# Side-chain requirements of a nanobody interface with PaaD

The target is the phenylacetic acid degradation protein PaaD from Cytophagales, possibly a single domain of it: MNTDNNPYASLLGIEVVEVSAGMARVKTRVAPQHTNHLGYTHGGFLYSVADYAFELASNSHGIDAVGLTTSMEFHRPSTVGTALEAVAREIHLGKNIATYHIEVMAENKRIASFTGTVYRKS

The starting binder is a 126-residue nanobody (VHH): EVQLLESGGGLVQAGDSLRLSCAASGRPLSRFRSGWFRQAPGKEREFVAAILWNGGFTYYADSVKGRFTISRDNAKNTVYLQMNSLKPEDTAIYYCAAVPPTTRGPISQPSGYSYWGQGTQVTVSS

Modelled complex:
Amino acid sequence: MNTDNNPYASLLGIEVVEVSAGMARVKTRVAPQHTNHLGYTHGGFLYSVADYAFELASNSHGIDAVGLTTSMEFHRPSTVGTALEAVAREIHLGKNIATYHIEVMAENKRIASFTGTVYRKS
Amino acid sequence: EVQLLESGGGLVQAGDSLRLSCAASGRPLSRFRSGWFRQAPGKEREFVAAILWNGGFTYYADSVKGRFTISRDNAKNTVYLQMNSLKPEDTAIYYCAAVPPTTRGPISQPSGYSYWGQGTQVTVSS
């Protein structure tokens, strides 16, 4: 499944697996250009993977939503060839404010956690 | 309740274009996520495209991206599928589908939709 709504995600090679109301799943594989100076997956790439799932889930209701605040915790390193999956789940849906939690996983291992809040242009 | 009626199907040659229409009655499509699915003989119904109720996001199956475009005209209460560069493997019955935005279901699966049209046949000859 594809969308034309995020050219940065396309540039990075992040693919949409599924979207439902308040939920999104994306996947990618770590490539050499996604790594830091130590050969581990760059934190900025992990942020972009989680952020794309966040964008899809927060906009899944058909009301435009823009990010207000995000935070991310990095739990485990990963390297080139790692298959990553990010799942965004809605924690709270208000009229103008909604909050999402995103887990970035390599199989059953948690790579990173992400929490984001959006402003809904209702 | 909403009723969906597809039109615009037919027999065309490979490389041709075709535009399908899905006219809705009963309720405005601006209150629904809308989509197109297709079913080839002997196969399961598969996702083609979807559009969110405010028109903000569109989604496409990988096999049709770059060739097909979903759109909606709220004044005509109609959702469209513009199909360009048609291939024989696009041959199928095309179904319009809709679901209220309060329904939680996957965009790319038939189970994510509550209302269905009766379908329109598209046949692409080599």

The site combines the target's N-terminus (M1 to N5), a strand and adjoining loop (E18 to A21), and a helix (E55 to S60) with the loop that follows it (H61 to D64). The binder's CDR2 lies against the helix, its loop and the N-terminus, which framework residues also reach, while CDR3 runs alongside the strand. Binder numbering is sequential and follows no antibody scheme.

None of these binders has been made or assayed, so every structure and binding effect is a prediction. Each step edits the template, meaning the best design so far, and is judged against it.

## 1. N54G

Engineered into the starting template, N54G is predicted to loosen binding. In CDR2, the N54 side chain hydrogen-bonds to the backbone of target G62 and rests against that residue. Glycine removes the amide and makes the loop more flexible, and the variant finds no reliable placement. In this template, the side chain probably helps secure CDR2. The edit is dropped.

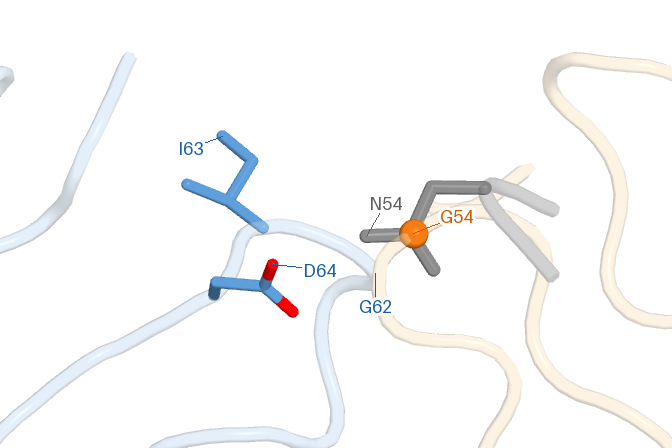
N54G near target G62, I63 and D64, with the old side chain in gray, the new in orange and target residues in blue. In every panel, a dashed line is a polar contact in that particular model; the discussion ignores those that don't recur across predictions.

## 2. I107L

With I107L in place, the target is expected to be engaged less well. I107, in CDR3, hydrogen-bonds through its backbone to target E18 and V19, and its side chain lies against V19. The leucine variant cannot be positioned with confidence. Since the two residues are isomers, shape is the likely cause: isoleucine branches at the β-carbon, which favors the extended backbone suited to strand pairing. Isoleucine stays.

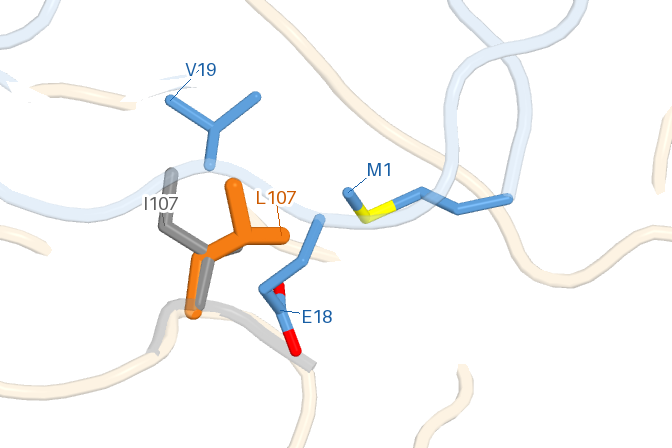
I107L overlaid on the earlier design's pose, with target M1, E18 and V19.

## 3. L52N

Modelled engagement of the target wanes in the L52N variant. L52, in CDR2, covers target S60 and G62 where the helix ends, whereas the asparagine variant has no dependable pose. These small residues leave a surface that leucine can shield, and a polar amide may lose its water there without finding a partner. The template is unchanged.

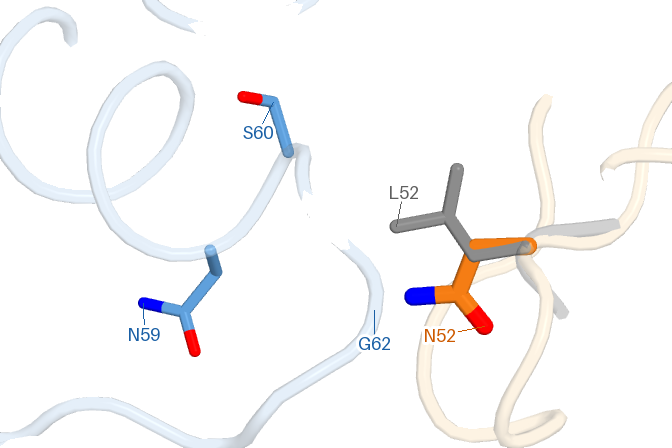
L52N overlaid on the earlier design's pose, with target N59, S60 and G62.

## 4. F57Y

What F57Y does to predicted binding is strengthen it. The F57 ring, in CDR2, sits among target N5, E55, L56 and N59. Tyrosine keeps that packing and adds a hydrogen bond to E55, so its hydroxyl appears to suit the acidic edge of this patch. Elsewhere, binder Y59 gains contact with target V19, and binder W53 loses contact with target I63. The variant becomes the template.

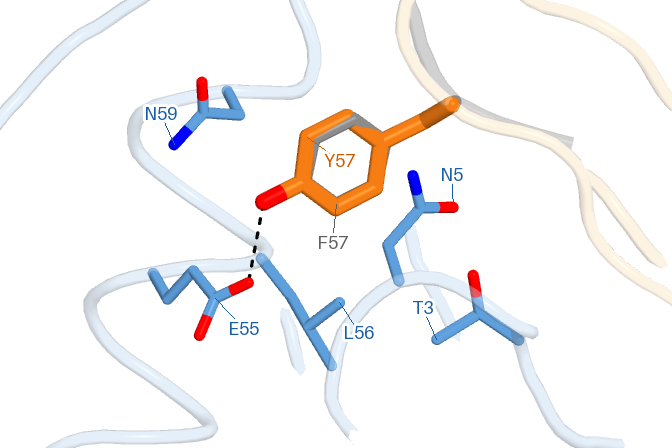
F57Y with target T3, N5, E55, L56 and N59.

## 5. G55N

Introduced into the new template, G55N tightens computed binding. G55, in CDR2, has no persistent contact with the target. Asparagine hydrogen-bonds to the backbone of target N59, pairs backbone to backbone with G62, and lies against G62, I63 and D64. A short amide suits exposed main-chain groups at the end of a helix, and this gain seems to outweigh the loss of a backbone hydrogen bond from binder G56 to target N5. G55N is carried forward.

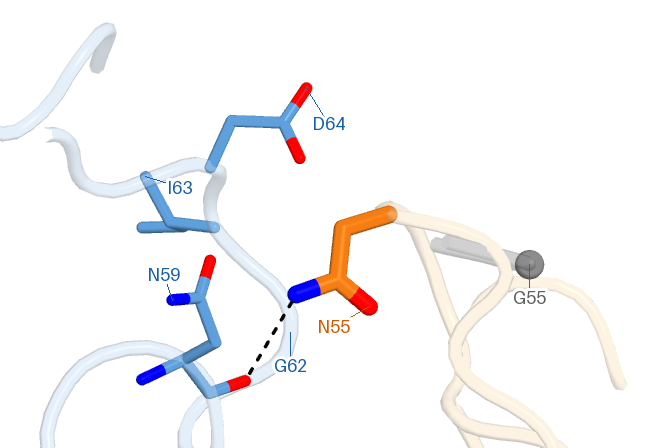
G55N with target N59, G62, I63 and D64, the old binder overlaid on the new pose.

## 6. S108R

With S108R in place, predicted engagement is far worse than the template's. S108, in CDR3, touches target M1 and hydrogen-bonds to E18 through both backbone and side chain. Arginine could in principle complement the glutamate's charge, yet no credible complex emerges. It is probably too long for a position where a small hydroxyl already reaches its partner. Serine is retained.

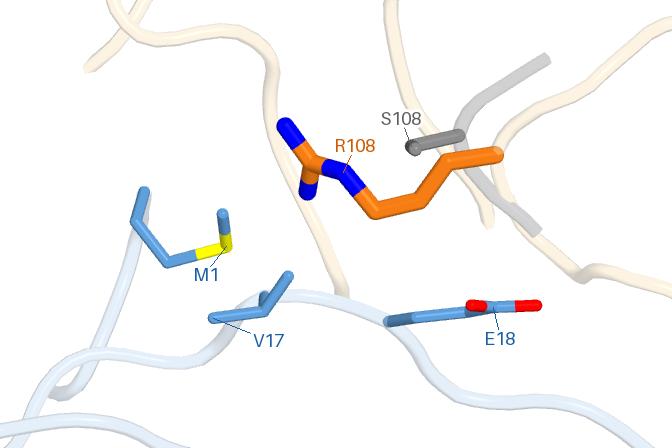
S108R with target M1, V17 and E18.

## 7. R104Y

Engagement by the R104Y variant is predicted to decline. In the current template, R104 of CDR3 hydrogen-bonds to the backbone of target A21. Tyrosine trades this bond for packing against A21 and H61, while binder P106 loses contact with target E18. The rigid ring may displace this stretch of CDR3, though the contacts do not establish the cause. The edit is discarded.

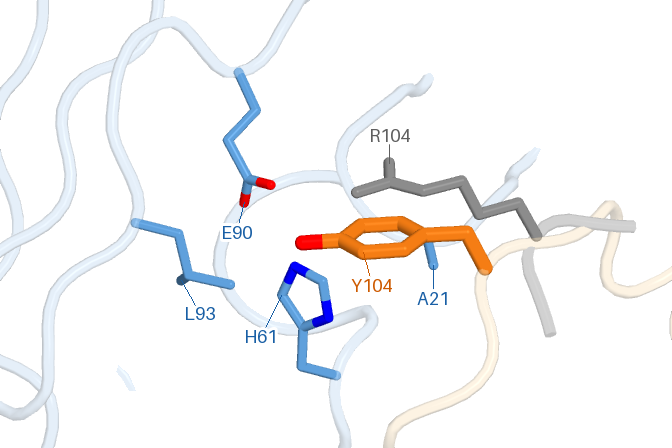
R104Y with target A21, H61, E90 and L93.

## 8. P106K

P106K leaves modelled binding about as it is. Proline at this CDR3 position rests against target E18, and lysine does likewise without forming a salt bridge. The proline ring thus seems dispensable, and placing a positive charge beside an acidic residue brings no automatic benefit. The template keeps P106.

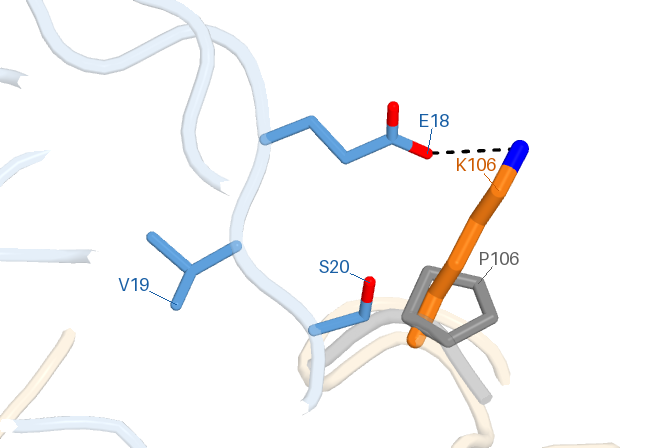
P106K with target E18, V19 and S20.

## 9. Y57S+R104Y

Engineered together, Y57S+R104Y are expected to loosen binding greatly. In the template, Y57 contacts target N5 and N59 and hydrogen-bonds to E55, while R104 bonds to the A21 backbone. The double variant has no trustworthy pose. R104Y alone does less predicted harm, which suggests that Y57S adds to the damage, plausibly because serine lacks both the ring's surface and its reach. Neither edit is kept.

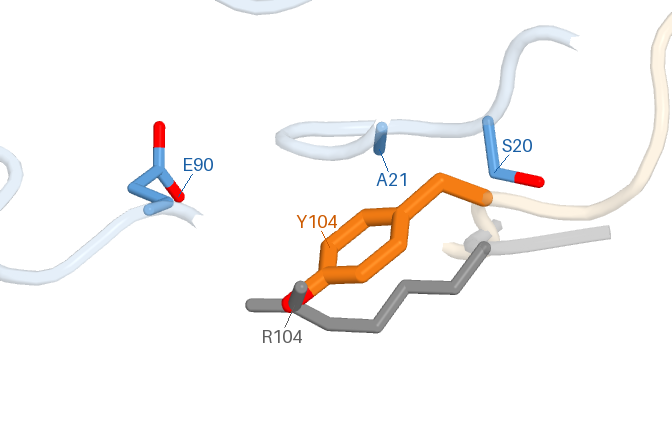
The R104Y edit overlaid on the earlier design's pose, with target S20, A21 and E90.

## 10. Y57F

With Y57F in place, the target is engaged less well in the model. Phenylalanine preserves the contacts with target N5 and N59 but cannot hydrogen-bond to E55. This reversal of step 4, now with binder N55 present, again points to the hydroxyl as the useful difference. Tyrosine remains.

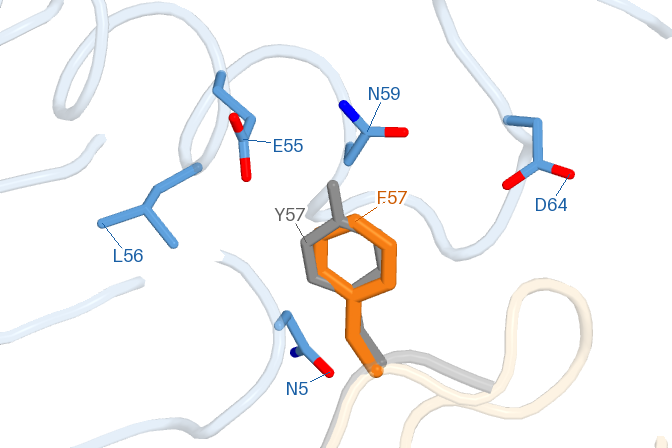
Y57F with target N5, E55, L56, N59 and D64.

## 11. Y59N+I107V

Computed engagement falls sharply in the Y59N+I107V variant. Y59, in CDR2, spans target M1, T3 and V19, while I107 pairs with the target strand and also touches V19. Both replacements are smaller, and the complex no longer settles into a reliable arrangement. Lost nonpolar surface around V19 is a reasonable explanation, although the two effects cannot be separated. Both edits are set aside.

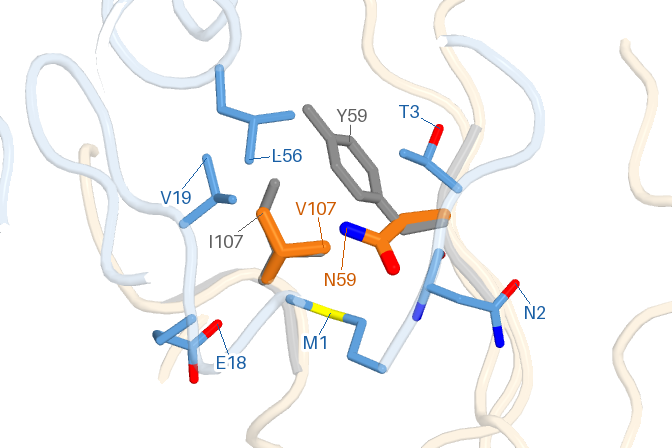
Y59N+I107V overlaid on the earlier design's pose, with target M1, N2, T3, E18, V19 and L56.

## 12. T58R+R104Q

What T58R+R104Q does to predicted binding is strengthen it. T58, in CDR2, hydrogen-bonds through its backbone to target T3 and N5. Arginine keeps these bonds and adds a salt bridge to D4. Glutamine at 104 gives up the bond to target A21 and only grazes S20, A21 and S60.

The rest of CDR2 also adjusts. Binder G56 regains its bond to target N5, and binder Y59 reaches target L56. Binder W53 loses its contacts with target H61 and G62, and N54 now bonds to G62 through its backbone instead of its side chain. The salt bridge is an attractive explanation, but neither edit is examined alone, so the credit belongs to the pair. Both enter the template.

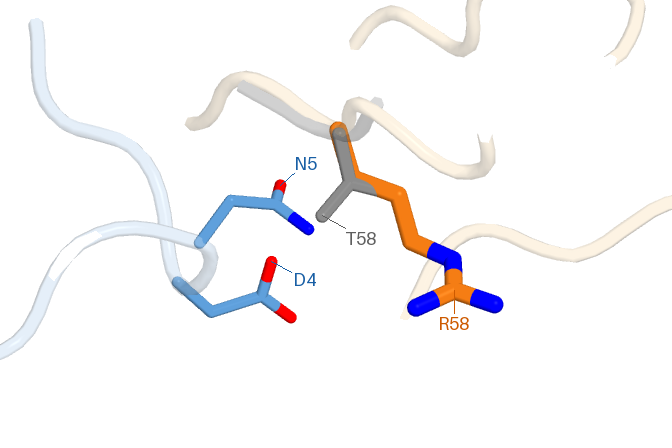
The T58R edit with target D4 and N5.

## 13. S114Q

Built into this template, S114Q is predicted to preserve binding. Neither serine nor glutamine at this CDR3 position makes lasting contact with the target. Binder W53 recovers its contacts with target H61 and G62, and binder G56 loses its bond to target N5, with no evident net effect. The edit is not adopted.

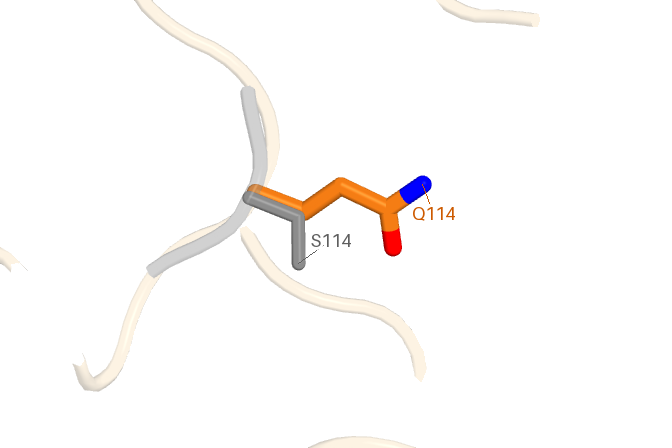
S114Q, with no target residue close enough to be drawn.

## 14. N54G

With N54G in place, the target is expected to be engaged about as well as by the template. Glycine only brushes target G62, where asparagine makes a backbone-to-backbone hydrogen bond, and binder G56 loses its bond to target N5. The contrast with step 1 suggests a dependence on context: the N54 side chain no longer bonds to G62, and binder N55 now holds the same loop. The template retains N54.

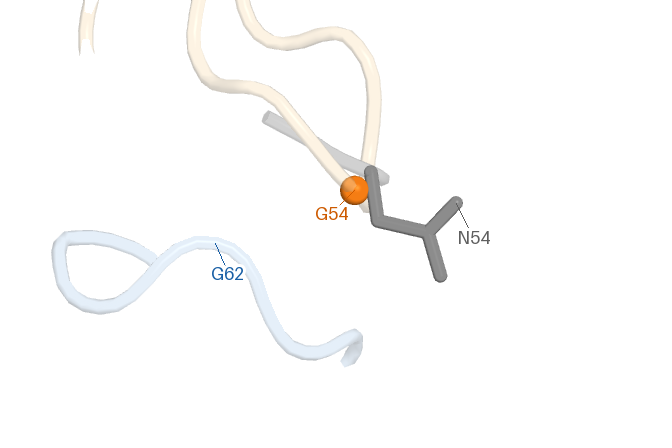
N54G with target G62.

## 15. Y59N+I107G

Modelled engagement by the Y59N+I107G variant wanes severely. In the template, Y59 covers target M1, T3, V19 and L56, and I107 lies against M1 and V19 while bonding to the strand. No convincing pose survives the substitutions, which probably strip this shared nonpolar patch and loosen the CDR3 backbone. Y59N is common to this step and step 11, but without a variant carrying it alone, its share is unknown. Neither edit is carried forward.

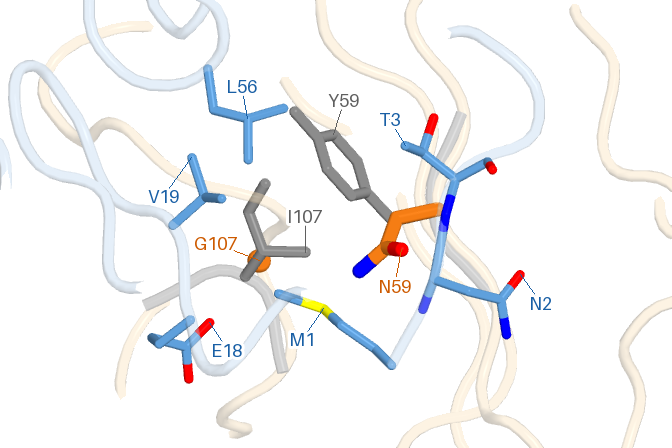
Y59N+I107G overlaid on the earlier design's pose, with target M1, N2, T3, E18, V19 and L56.

## The resulting design

The best design overall is the template from step 12, carrying G55N+F57Y+T58R+R104Q. It is predicted to bind far better than the starting nanobody, with moderate confidence in the modelled interface.

Its sequence is: EVQLLESGGGLVQAGDSLRLSCAASGRPLSRFRSGWFRQAPGKEREFVAAILWNNGYRYYADSVKGRFTISRDNAKNTVYLQMNSLKPEDTAIYYCAAVPPTTQGPISQPSGYSYWGQGTQVTVSS

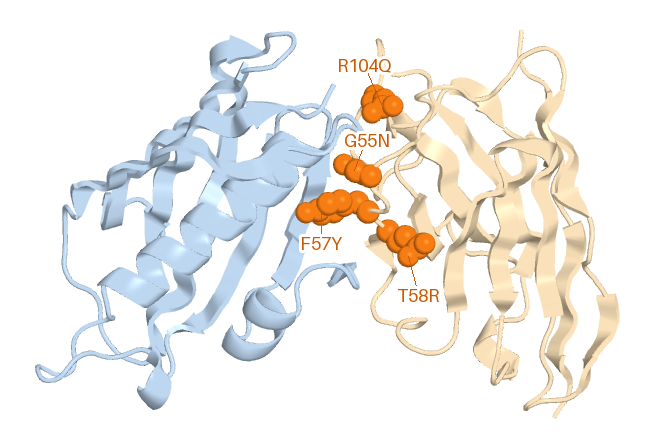
The final complex, with the target in pale blue, the binder in pale orange and side chains that differ from the start as orange spheres.

## What the target wants from a binder

In CDR2, the predictions favor a nonpolar leucine at 52 over target S60 and G62, an asparagine at 55 against the end of the helix, and a tyrosine at 57 whose hydroxyl reaches target E55. Arginine at 58, facing target D4, is favored in combination with glutamine at 104. Aromatic Y59 and β-branched I107 cover the patch around target M1 and V19, while the small hydroxyl of S108 meets target E18. Backbone hydrogen bonds from binder positions 58, 60 and 107 align the nanobody with the target's N-terminus and strand.

The predictions argue against asparagine at 52, losing the hydroxyl at 57, tyrosine at 104, leucine at 107, arginine at 108, and shrinking 59 and 107 together. Positions 106 and 114 tolerate the substitutions tried, as does 54 in the final template. Overall, the models favor keeping the backbone pairing and nonpolar cover intact, and adding polar groups where their length and direction match a specific partner on the target.